User: The target is a DUF4440 domain-containing protein from Pseudomonas: MTNTASLTSESSKIFQVLSAYHAAMVEADTIELEHLLEVDYSLVHITGYLQPKQEWLDLVVSGNFNYHRIELDQNSLEISVAGINATVKGRGIFDATINGMNAPWKLKFSLQLRKHGDHWKLAKAHYATFG

The starting design is a 65-residue minibinder: LKNFKFKTARQREVYERMLARLDDMIEEYLEDNGIDPDSPDAEARVREYLEQLDAHLEAEFASLN

Folding the sequences together gives this model.
Amino acid sequence: MTNTASLTSESSKIFQVLSAYHAAMVEADTIELEHLLEVDYSLVHITGYLQPKQEWLDLVVSGNFNYHRIELDQNSLEISVAGINATVKGRGIFDATINGMNAPWKLKFSLQLRKHGDHWKLAKAHYATFG
Amino acid sequence: LKNFKFKTARQREVYERMLARLDDMIEEYLEDNGIDPDSPDAEARVREYLEQLDAHLEAEFASLN
């Protein structure tokens, strides 16, 4: 019970970070994204391109990566916690305009998070496609 | 995959790195989606996957210097 309640509590915190991360992407709120992301955060696109944090944030604030809506498949979410490390896997429809190309991008993601004191931050994102 | 006309060495590098992993990426896609690689529709499903990769490459290349 105590371990299960603790895991549920950490999972709840991690789900809140995931939600805030996606909301900030849709809002292009790069100030909030800076709070949610580790200094050396990066993401790997479905093509294998490893994009540095600042390059991605610049594209978000400029509107070149414009996320209109992110609809997650709630049944696909898997949260795993191991000490100060965690992983969130899931899939969803990322309705976005990426450098002028608008599509309902079908993405599955694997997010690595690390705990800093009481808070979880995103350390790395890996994206693939599904369907 | 399409033949892309690269504007920068970075675009070529990203494309070549993807090609080097392409077989692994296809295998992962089939496994992740429960598609038997020996099934009659596996070829069509791989073609659909490659079309998705093409779209992502086109979108992402616009941001590479």
């Amino acid at each position: 019970m105590t371990n299960t309640a603790s895991l549920t509590s950490e999972s709840s915190k991690i789900f809140q970070v995931l939600s805030a991360y996606h909301a900030a992407m849709v809002e292009a709120d790069t100030i909030e994204l800076e709070h949610l992301l580790e200094v050396d955060y990066s993401l790997v696109h479905i093509t294998g391109y490893l994009q540095p944090k600042q390059e991605w944030l610049d594209l978000v604030v400029s509107g070149n990566f414009n996320y209109h809506r992110i609809e997650l498949d709630q049944n696909s979410l898997e949260i795993s916690v191991a000490g100060i490390n965690a992983t969130v896997k899931g899939r969803g429809i990322f309705d976005a305009t990426i450098n002028g190309m608008n599509a309902p991008w079908k993405l599955k993601f694997s997010l690595q998070l690390r705990k800093h004191g009481d808070h979880w931050k995103l350390a790395k994102a890996h994206y693939a496609t599904f369907g | 995959l399409k033949n892309f006309k690269f504007k920068t060495a970075r675009q070529r590098e990203v494309y070549e790195r993807m090609l080097a992993r392409l077989d692994d990426m296809i295998e992962e896609y089939l496994e992740d989606n429960g598609i038997d690689p020996d099934s009659p529709d596996a070829e069509a499903r791989v073609r659909e996957y490659l079309e998705q990769l093409d779209a992502h490459l086109e979108a992402e290349f616009a941001s590479l210097n």

How does it sit on the target?

Expert: Two binder helices lie against target residues H45 to Y49, with binder E60 hydrogen-bonding to target H45 and T47. The second helix also reaches target W105 and T129, while D32 on the first forms a salt bridge with target K108. All structures and outcomes here are computed, not measured, and real binding may differ.

User: Binder L57, in the second helix, rests on target T47. Does the swap L57->F compromise binding?

Expert: No, predicted binding is about the same. Phenylalanine also rests on T47, apparently gaining nothing from its size. The start remains the running best.

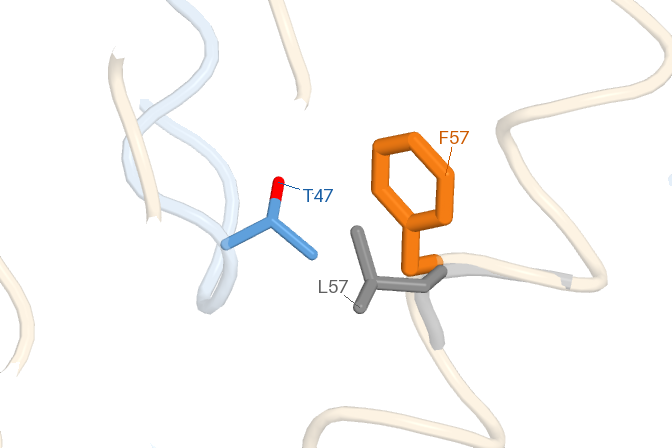
L57->F beside target T47, with the old side chain gray, the new one orange and target residues blue. Each close-up shows one of several predicted models, with close polar atoms joined by dashes; the text follows the consensus of the predictions, so the two can differ.

User: Binder V14 touches target Y49, and binder L53 touches target I46. Is V14->P/L53->F an improvement on the running best?

Expert: No, a predicted step backward, with no reliable placement on the target. Proline may disrupt the first helix, though either swap could be responsible.

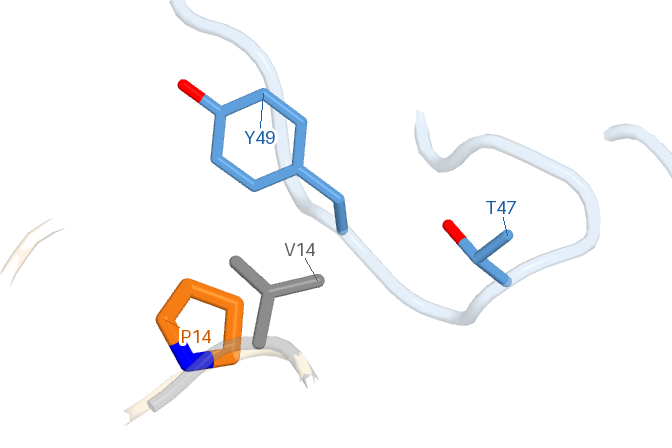
V14->P, overlaid on the earlier pose, near target T47 and Y49.

User: Binder R10 hydrogen-bonds to target Y49, and binder A55 meets target W105. What would you expect from R10->Y/A55->W?

Expert: Probably weaker binding, and the modelled pose is uncertain. Losing arginine may cost the hydrogen bond, or tryptophan may crowd W105.

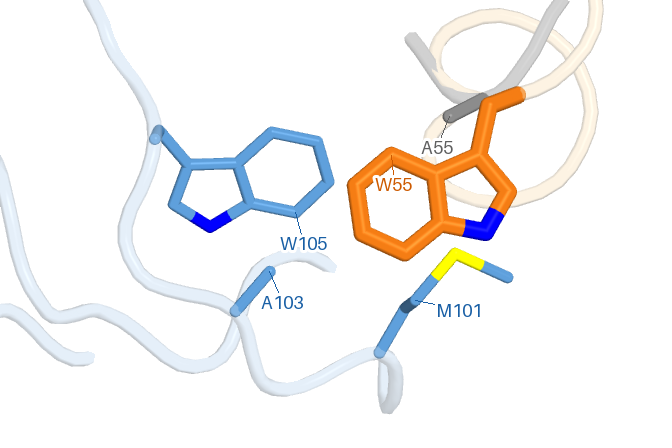
A55->W with target M101, A103 and W105.

User: Binder A62, late in the second helix, lies against target N99. Does A62->P hurt binding?

Expert: Yes, predicted binding suffers, and no clear arrangement emerges. Proline lacks a backbone amide hydrogen and may distort the helix end in this candidate.

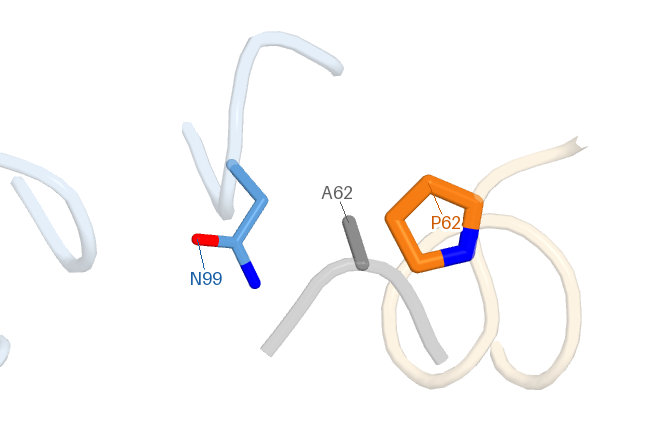
A62->P, overlaid on the earlier pose, beside target N99.

User: Binder A55 meets target W105, and binder L64 meets target Y49. Does A55->S/L64->K beat the running best?

Expert: No, it is predicted to do worse, with no dependable pose. Both swaps put polar groups against aromatic rings, which may weaken hydrophobic packing.

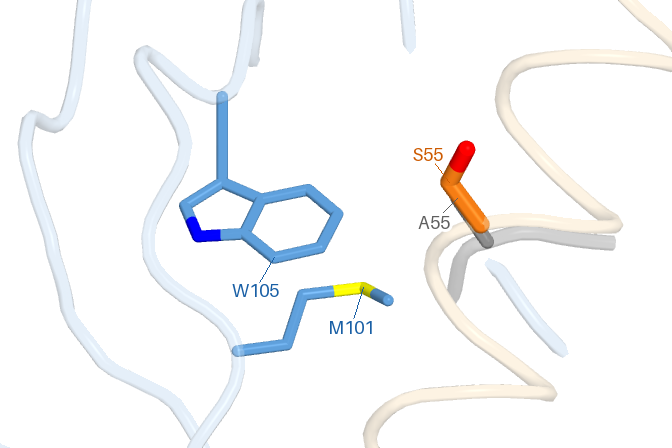
A55->S with target M101 and W105.

User: Binder M25 grazes target I46, and the binder's own Y49 leans on target T129. What should M25->Q/Y49->W do to binding?

Expert: Weaken it, according to the prediction, which leaves the placement unresolved. Glutamine may be too polar or tryptophan too bulky.

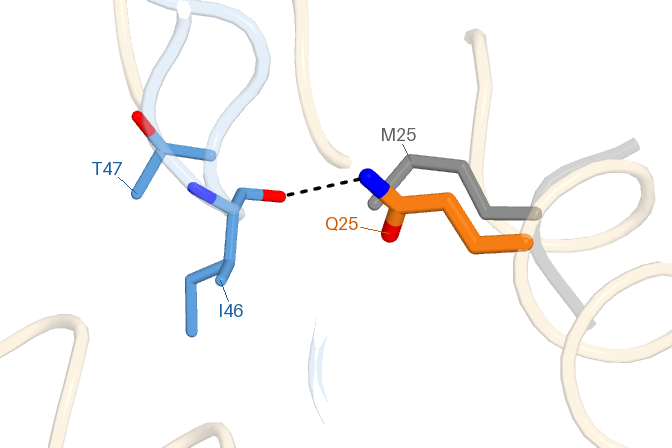
M25->Q near target I46 and T47.

User: Binder M18 contacts target T47, and binder A62 contacts target N99. Tell me if M18->T/A62->Q compromises binding.

Expert: Yes, it is expected to, and the new contacts are uncertain. Threonine is shorter than methionine and less suited to a helix, but glutamine could also contribute.

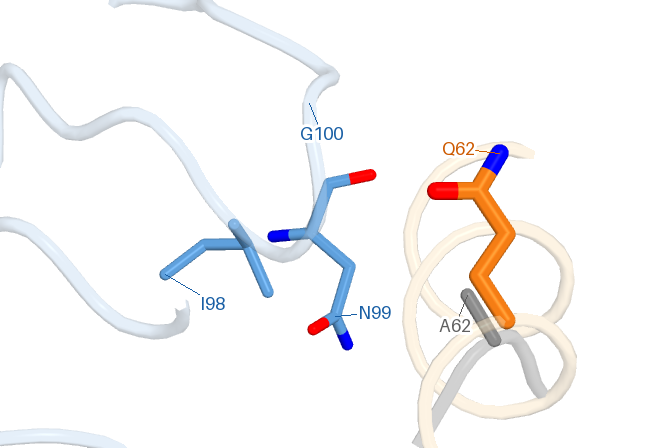
A62->Q, overlaid on the earlier pose, near target I98, N99 and G100.

User: Binder E60 hydrogen-bonds to target H45 and T47. Is E60->R an improvement?

Expert: No, a predicted setback, without a trustworthy pose. Arginine reverses the charge and lengthens the side chain, so it may fit this site poorly.

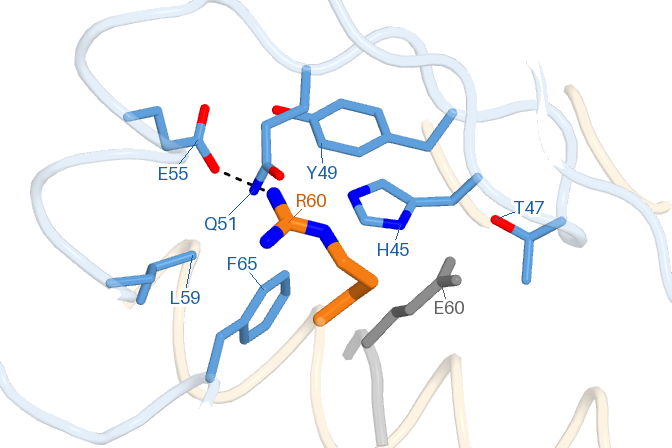
E60->R among target residues including H45, T47 and Y49.

User: Binder A55 still sits on target W105, and binder E60 on target H45 and T47. What do you expect from A55->I/E60->L?

Expert: Stronger predicted binding, so this becomes the running best. I55 keeps the W105 contact, while L60 gives up the hydrogen bonds and lies against target Y49. Binder H56 now reaches target H45 and T47, and binder Y29 hydrogen-bonds to the backbone of target G131, although binder Q52 loses its bond to target T129. Hydrophobic packing may outweigh the lost bonds, but neither swap can be credited alone.

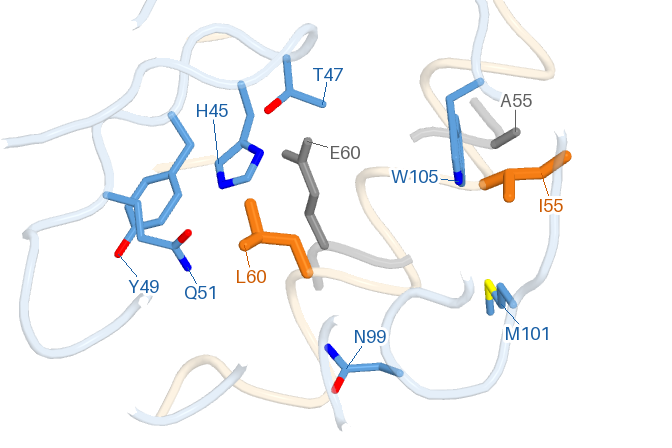
E60->L and A55->I with target residues including H45, T47, Y49 and W105.

User: Binder M25, in the first helix, now rests on target T47. Does M25->F compromise binding?

Expert: Yes, in the prediction it does. F25 touches target T47 and G48, but binder E58 and A59 lose target M101, and A59 trades its backbone hydrogen bond to target N99 for simple packing. The ring may shift how the second helix sits in this background.

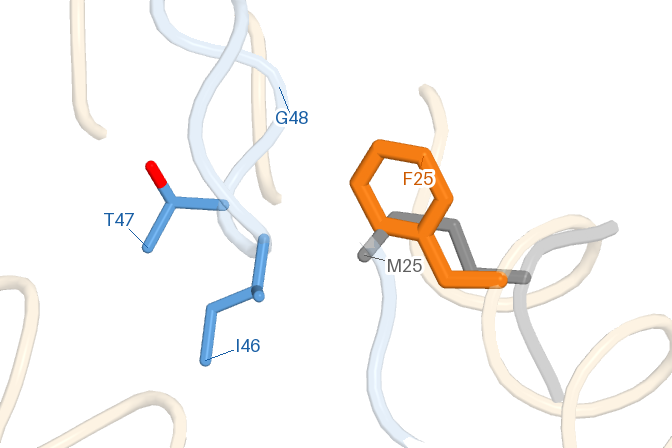
M25->F beside target I46, T47 and G48.

User: Binder V14 meets target Y49, and binder E58 meets target M101. Is V14->T/E58->I better than the running best?

Expert: No, it is predicted to be far worse and cannot be placed reliably. Threonine adds polarity at a hydrophobic contact, and isoleucine replaces a charged, helix-friendly residue. Either might matter.

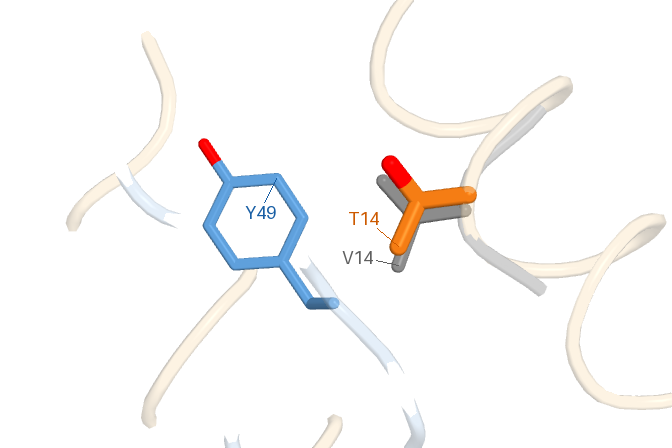
V14->T beside target Y49.

User: Binder L53 sits against I46 in a target loop. What would L53->Y do?

Expert: It is expected to weaken binding greatly, leaving no convincing pose. The space probably suits leucine better than an aromatic ring, consistent with the earlier candidate containing L53->F.

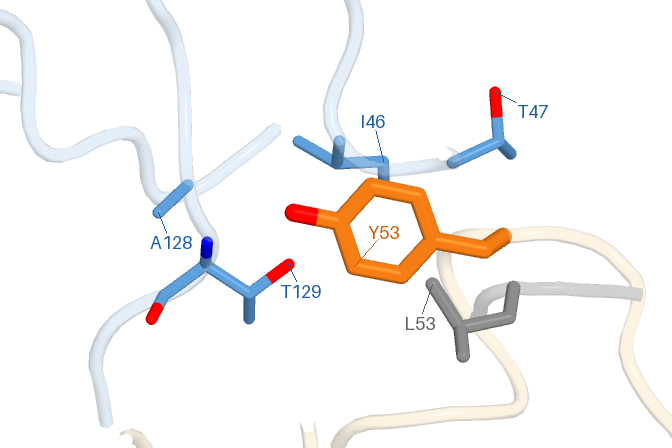
L53->Y, overlaid on the earlier pose, near target I46, T47, A128 and T129.

User: Binder L64, near the chain's end, touches target Y49. Does L64->W compromise binding?

Expert: It doesn't; it strengthens predicted binding and joins the running best. W64 keeps the Y49 contact and hydrogen-bonds to target E55. Tryptophan offers both a broad ring and an NH donor, which probably outweighs the losses elsewhere: binder R45's bond to the target G131 backbone, and the contacts of binder E58 and A59 with target M101.

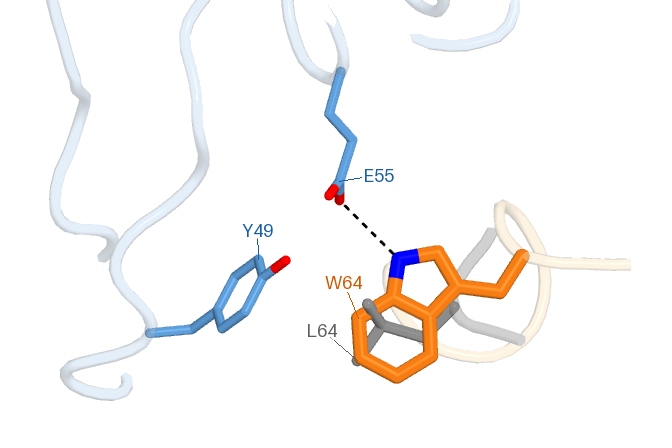
L64->W with target Y49 and E55.

User: Binder M25 contacts target T47, and binder Y49 contacts target T129. Is M25->F/Y49->L an improvement?

Expert: Yes, a predicted improvement, and both swaps carry forward. F25 rests on T47, while L49 only brushes T129. Binder E28 gains a salt bridge with target K108, and binder Y29 settles against target F130 and G131, though binder N33 loses its bond to the G131 backbone. Since M25->F alone did worse, the smaller residue at 49 may make room for the ring. However, W64 is also present now, and Y49->L could help independently.

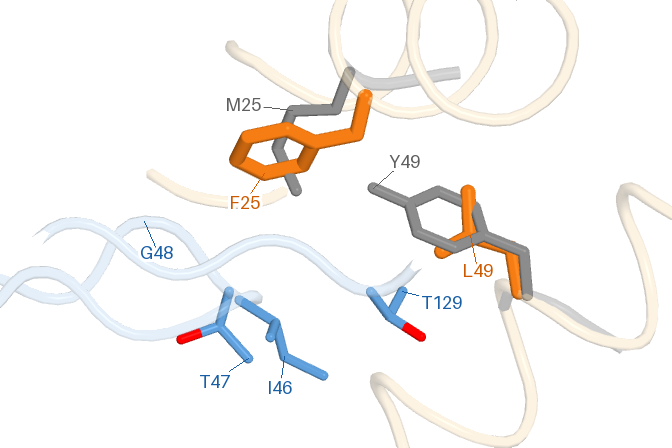
M25->F and Y49->L with target I46, T47, G48 and T129.

User: Binder R10 hydrogen-bonds to target Y49 and forms a salt bridge with target E55. Binder R17 has no steady partner on the target, and binder A62 touches target N99, making a backbone hydrogen bond. What do you expect from R10->K/R17->Q/A62->P?

Expert: Binding is predicted to strengthen, making this the running best. K10 lies against target Y49, Q17 skims it, and P62 has no lasting target contact. Binder L60 gains target H45 as binder H56 loses it, and binder D32 loses some packing with target K108. These contacts don't readily explain the gain. A62->P alone hurt the starting design, so proline may merely be tolerated here.

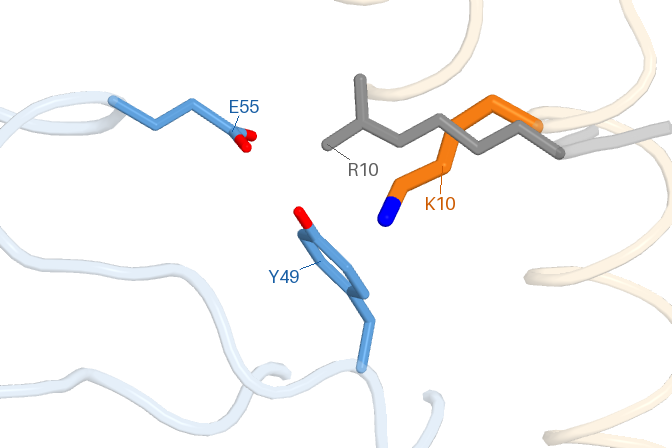
R10->K beside target Y49 and E55.

User: Binder L49 brushes target T129, and binder L60 nestles against target H45 and F65. Does L49->F/L60->I compromise binding?

Expert: Yes, predicted binding is far weaker, with no secure placement. Isoleucine branches nearer the backbone and may fit poorly where leucine did, or a ring at 49 may crowd binder F25. Neither swap is kept.

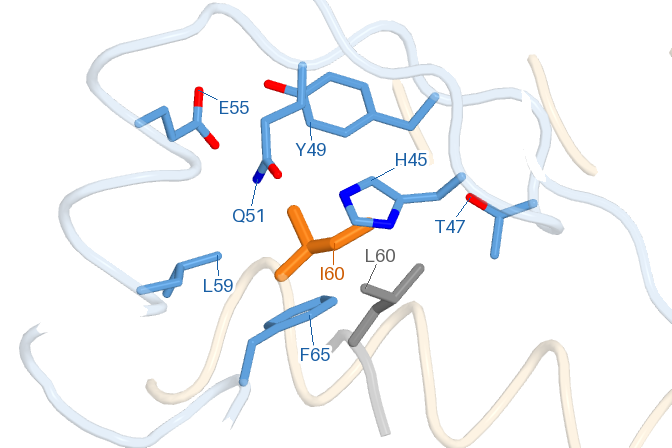
L60->I among target residues including H45, Y49 and F65.

User: Which design is best overall?

Expert: The one carrying R10->K/R17->Q/M25->F/Y49->L/A55->I/E60->L/A62->P/L64->W: LKNFKFKTAKQREVYEQMLARLDDFIEEYLEDNGIDPDSPDAEARVRELLEQLDIHLEALFPSWN

It is predicted to be far better than the start, with a confidently modelled interface.

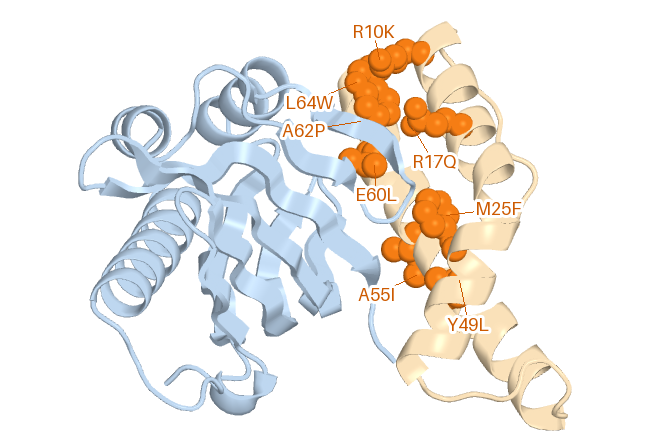
The final complex, with the target pale blue, the binder pale orange and side chains that differ from the start as orange spheres.

User: What does this target want from a binder?

Expert: The predictions favor a largely hydrophobic face over the target's I46 and T47 loop, supplied by binder M18, F25, L53, H56 and L57. Position 57 also accepts phenylalanine. Target Y49 is covered by binder K10, V14 and W64. Tryptophan at 64 is the best-supported choice, since it helps as a lone swap and adds a hydrogen bond to target E55.

They also favor medium-sized aliphatic side chains at binder 55 and 60, judged as a pair: isoleucine against target M101 and W105, and leucine against target H45 and F65. Around these, binder Y29 and Q52 meet target T129, binder S63 meets target L59, and acidic binder D32 pairs with target K108.

On the binder, the predictions argue against tyrosine at 53 and arginine at 60. Combined swaps cast less certain doubt on proline or threonine at 14, serine or tryptophan at 55, and isoleucine at 60. Phenylalanine at 25 and proline at 62 each hurt alone yet appear in improved combinations, so avoid transferring them without the accompanying swaps.